Editing a minibinder against a DUF2693 domain-containing protein

Target, a DUF2693 domain-containing protein: MKRTDLSIIMRTAWQMCRATGVTFAECLHKAWQVFKLKIKMRAGIVQFFYLKSSTGELRQAFGTLKDDLCPETKGDDRKPNKHLVTYYDTVAEGWRSFRMFNFVKVI

Starting minibinder: QPFFLPSREVLRAARRVLSRREFRRWRRRTAALLAGDIPDDDEDMRAWIVAMGRIFDYLRRRRAQ

All structures and binding outcomes here are predictions from modelled complexes, not measurements.

The first candidate carried P6E and I38V. Due to these edits, the predicted interaction was reinforced, and the candidate became the template, the best design so far and the basis for further edits. Binder loop residue P6 had only grazed target R3, whereas glutamate formed a salt bridge with it. The smaller V38 kept isoleucine's packing against target M1 and W32, while binder F3 gained contact with target M10 and binder L33 with target M1. The charge pair was a plausible source of the gain, although it was not tested alone.

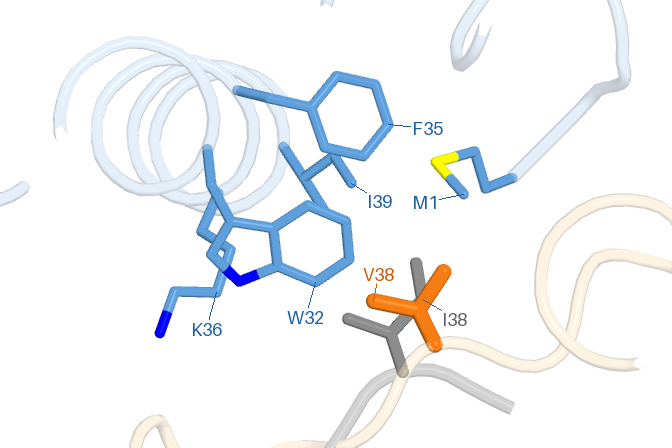
I38V near target M1, W32, F35 and K36, with the old side chain gray, the new one orange and target residues blue. Each close-up shows one of several predicted models, with close polar atoms joined by dashes; the text follows the consensus of the predictions, so the two can differ.

With Q1Y and I49V in place, the binder was predicted to underperform the template, and both were dropped. Binder residue 1 traded a glancing contact with target W14 for one with R11. In helix 3, V49 still met target A25, L28 and H29, but with one carbon fewer it may have filled that space less well.

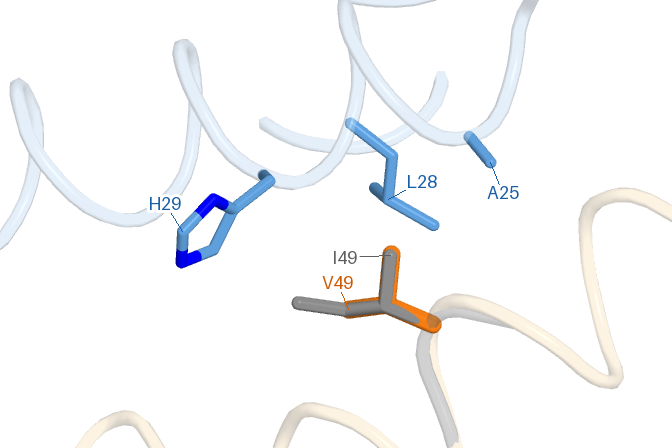
I49V beside target A25, L28 and H29.

For the A35K and G53Y variant, predicted binding deteriorated sharply, and no reliable complex emerged. Binder A35, in helix 2, had made no lasting target contact, but G53, in helix 3, lay just against target F24 and A25. Glycine permits a close approach that a tyrosine ring probably obstructed.

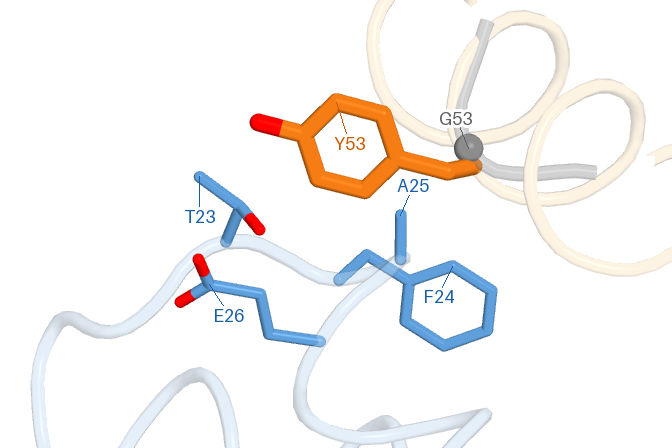
G53Y laid onto the template's pose, near target F24 and A25.

As far as modelled binding went, L34P with P39K was detrimental. Binder L34 had packed against target R3 and L6, whereas proline, which also tends to disrupt helices, only brushed R3. In the following loop, K39 lost proline's faint contact with target W32. The binder shifted, losing the E6 salt bridge and bringing its R46 near the like charge of target K36.

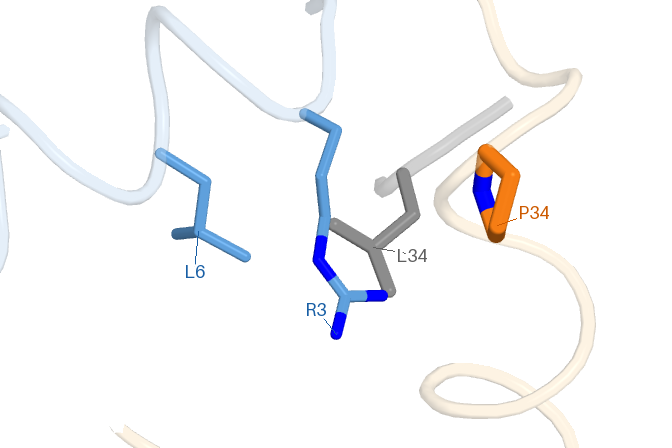
L34P beside target R3 and L6.

The candidate bearing L5W and I49V was predicted to bind far more loosely than the template and had no dependable pose. Binder loop residue L5 had rested on target L6, where tryptophan may have been too bulky. Shortening binder I49 could have added to the loss.

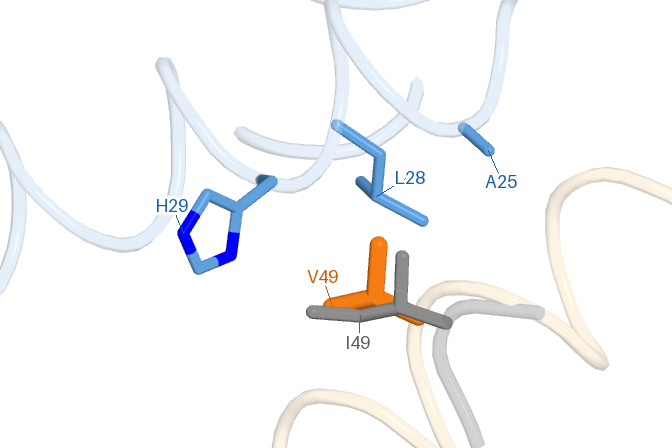
I49V with target A25, L28 and H29 nearby.

Due to D42T and I49V, the predicted interaction was severely undermined, leaving the binder's placement uncertain. Binder loop residue D42 had formed a salt bridge with target K36, which uncharged threonine could not supply. The accompanying valine again prevented assigning the loss to one edit.

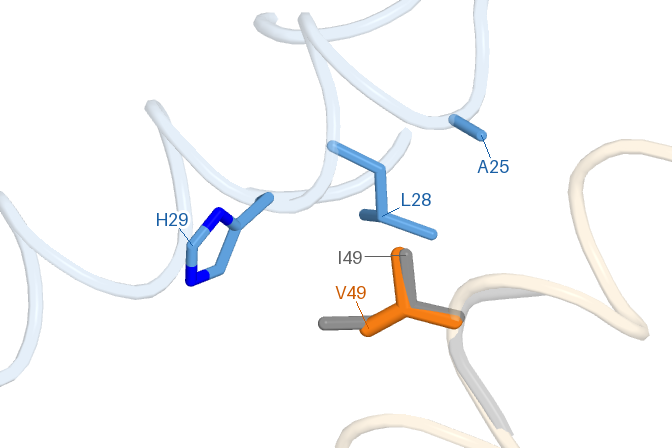
I49V laid onto the template's pose, facing target A25, L28 and H29.

With G53V and F56W in place, the binder fell far below the template in predicted binding and found no convincing pose. Both edits enlarged helix 3 residues facing target F24, and binder F56 had also packed against target W14. Even valine may have been too large for the space at position 53, though the tryptophan could also have crowded the interface.

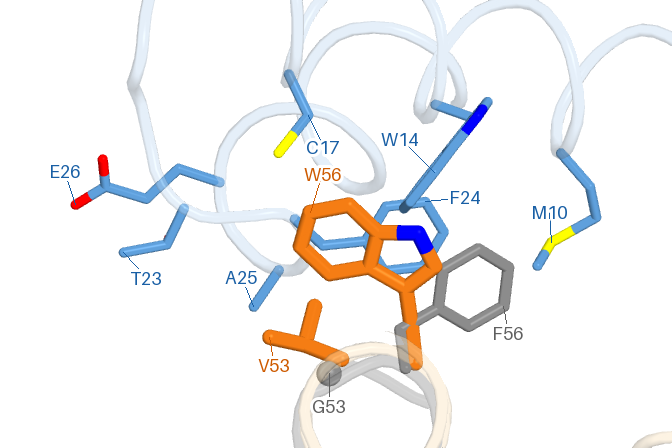
G53V and F56W laid onto the template's pose, near target W14, F24 and A25.

For the D42E and M52L variant, predicted binding deteriorated greatly, with no trustworthy complex. Glutamate kept the charge that binder D42 had paired with target K36, but lengthened the side chain. In helix 3, M52 had lain against target M10 and L28, where branched leucine might have fitted less readily than flexible methionine.

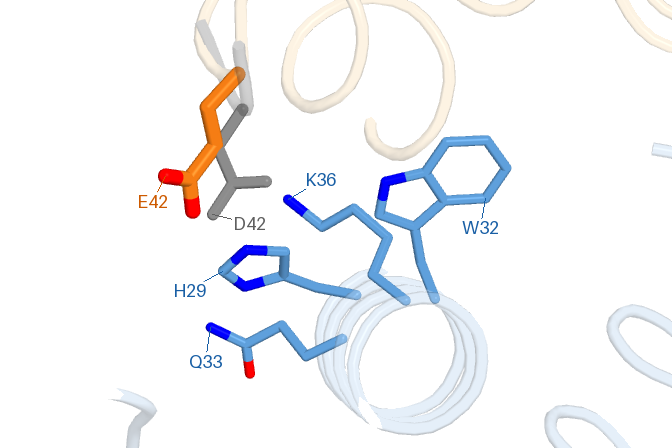
D42E laid onto the template's pose, near target H29, W32 and K36.

For computed binding, D42M with M52I was strongly detrimental, and the pose was again unresolved. The pair removed the binder's charge opposite target K36 and put a branched side chain where methionine had met target M10 and L28. Either position might have needed its original shape. The template stayed as it was.

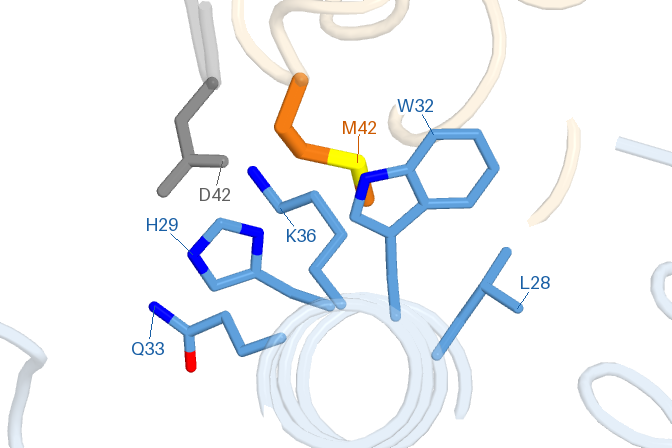
D42M near target H29, W32 and K36.

The candidate with F3P and R29M was predicted to bind more tightly, and both edits were carried forward. Binder residue 3 gave up its packing on target M10, while neighbouring P2 gained contact with target W14. Binder residue 29, in helix 2, had no steady target contact before or after. Proline may have settled the N-terminal loop against W14, but the contacts did not establish the cause.

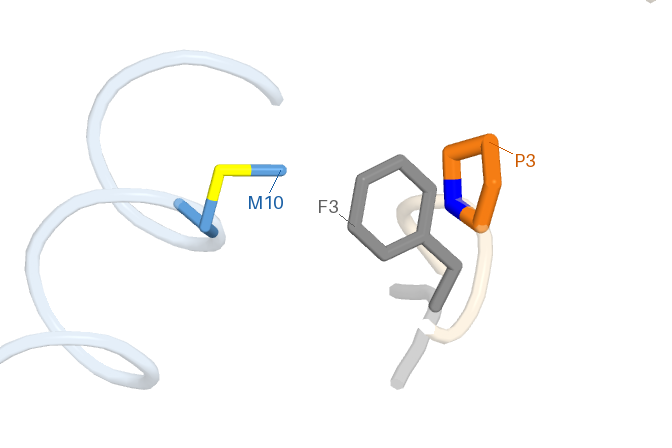
F3P near target M10.

Due to A32R and D37E, the modelled interaction was reinforced, giving a new template. Binder residue 32, in helix 2, stayed clear of the target, and loop residue 37 still only skimmed target M1, so any effect was probably indirect. Binder L33 gained packing on target W32, and binder V38 on target F35 and K36. Binder L34 lost contact with target L6, and the D42 salt bridge disappeared, suggesting that this bridge was dispensable.

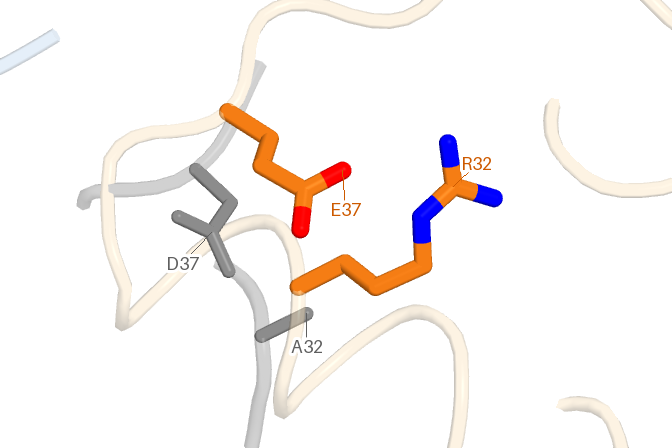
A32R and D37E, with no target residue close enough to be drawn.

With M45Y and V50E in place, the binder was predicted to outperform the template and replaced it. In helix 3, M45 had packed against target W32. Tyrosine kept that contact and added both packing and a hydrogen bond with target H29, a good match for a ring bearing a hydroxyl. Binder residue 50 made no steady contact in either form, so tyrosine was the likelier contributor. Elsewhere, binder P3 reached target W14, L34 regained target L6, and P39 made a backbone hydrogen bond to target K36, although binder V38 and D41 lost their contacts with target W32.

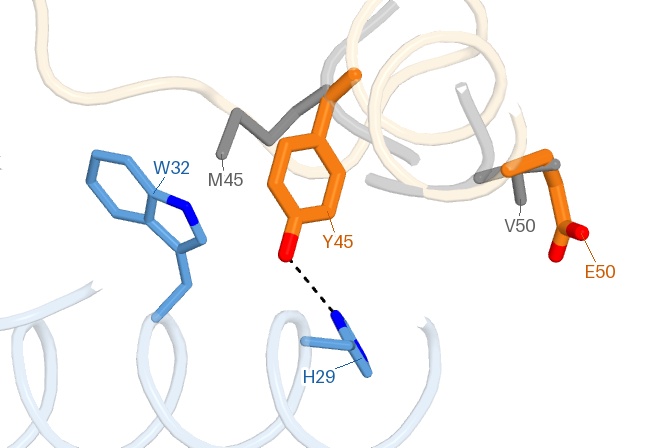
M45Y and V50E, with target H29 and W32.

For the R46K and I49T variant, predicted binding deteriorated, and the template was retained. Lysine lost the slight contact of binder R46 with target H29. Threonine still met target A25 and L28 but no longer reached H29, consistent with position 49 needing a larger nonpolar side chain.

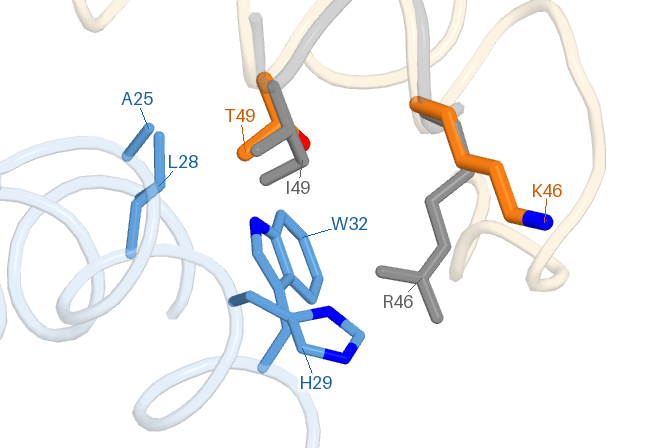
R46K and I49T near target A25, L28 and H29.

In terms of predicted binding, P39I with I49V was very detrimental. Binder I39 kept the backbone hydrogen bond to target K36 but lost proline's packing on target W32, and neighbouring V38 no longer packed on K36. Binder V49 held only target A25, losing L28 and H29. Packing had thus thinned in both the loop and helix 3.

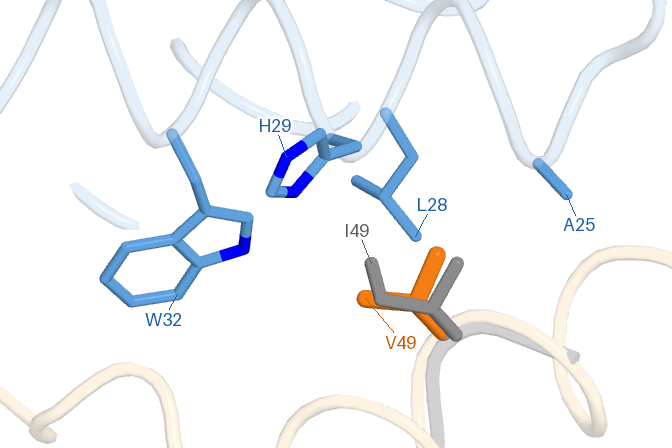
I49V near target A25, L28, H29 and W32.

The candidate carrying P3E and G53W was expected to bind far more loosely, and no credible pose was found. Glutamate replaced the binder proline that had lain on target W14, while tryptophan brought a large ring system to the narrow gap by target F24 and A25. Every replacement of binder G53 had accompanied a large loss, pointing to crowding there.

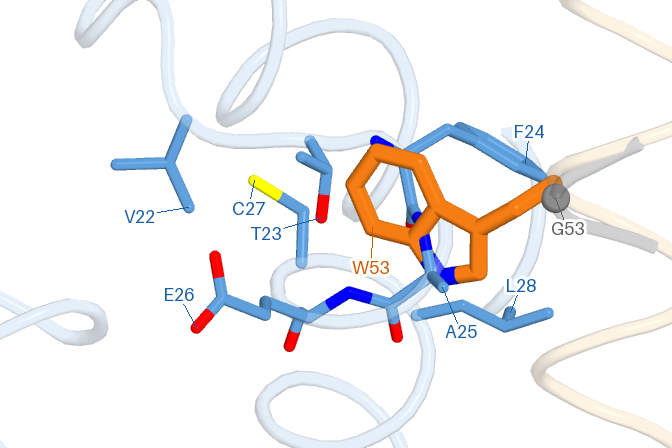
G53W laid onto the template's pose, near target T23, F24 and A25.

Under Q1I and L33M, the predicted interaction was essentially undisturbed, and neither edit was adopted. Binder residue 1 still only grazed target W14. In helix 2, methionine covered target L6 and W32 as leucine had, suggesting that either nonpolar side chain served, although binder W48 lost contact with target W32.

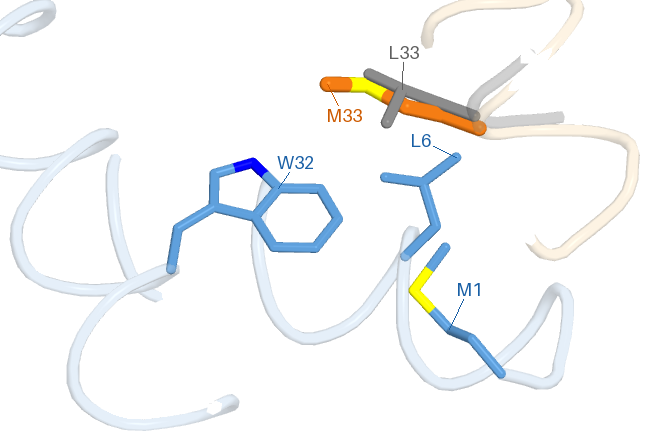
L33M beside target M1, L6 and W32.

With L5M and F56V in place, the binder roughly matched the template in predicted binding, so the template stood. Binder M5 preserved leucine's packing on target L6 and M10. Binder V56 kept target W14 and F24 but lost C17, while binder R60 gained contact with target W14, perhaps in compensation.

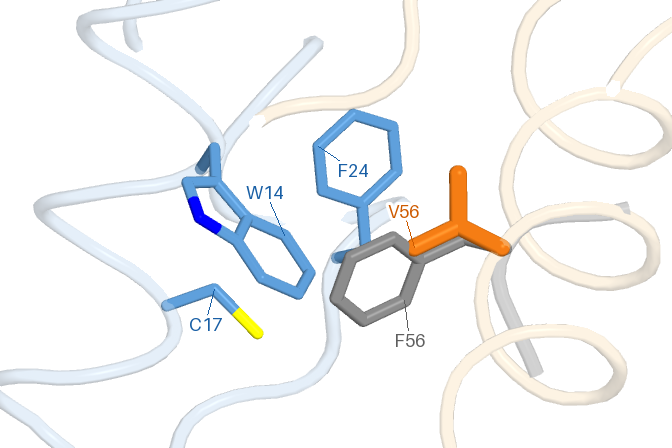
F56V beside target W14, C17 and F24.

The best design combined F3P, P6E, R29M, A32R, D37E, I38V, M45Y and V50E. It was predicted to bind far better than the starting minibinder, with a confidently modelled interface.

Final sequence: QPPFLESREVLRAARRVLSRREFRRWRRMTARLLAGEVPDDDEDYRAWIEAMGRIFDYLRRRRAQ

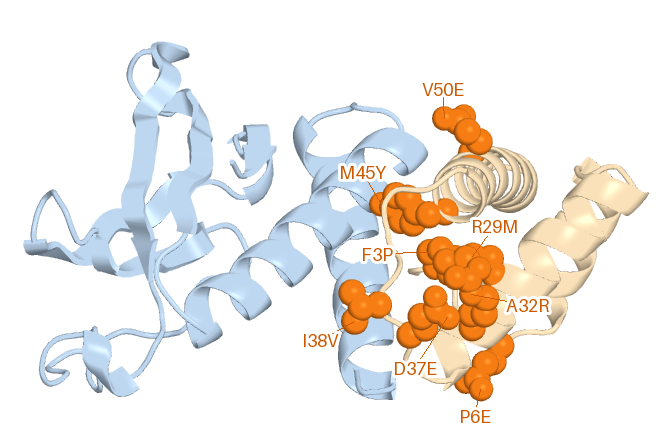
The final complex, with the target pale blue, the binder pale orange and side chains that differ from the start as orange spheres.

Overall, the predictions favored a largely nonpolar binder surface with a few well-placed polar contacts. In helix 3, binder W48, I49, M52 and F56 covered the target surface around F24, A25, L28 and W32, while Y45 offered a ring and a hydrogen bond to target H29. Binder L33 and L34 covered target L6, and V38 and P39 lay against target F35, K36 and W32. Near the binder's N-terminus, P2 and P3 met target W14, L5 met target L6 and M10, and acidic E6 paired with target R3. Methionine at binder positions 5 and 33 and valine at 56 appeared tolerable.

The predictions disfavored any tested side chain in place of binder G53, smaller residues at 49, proline at 34, tryptophan at 5, and replacement of P39, D42 or M52. Because edits always came in pairs, these cautions were inferences, best supported for keeping glycine at 53 and isoleucine at 49.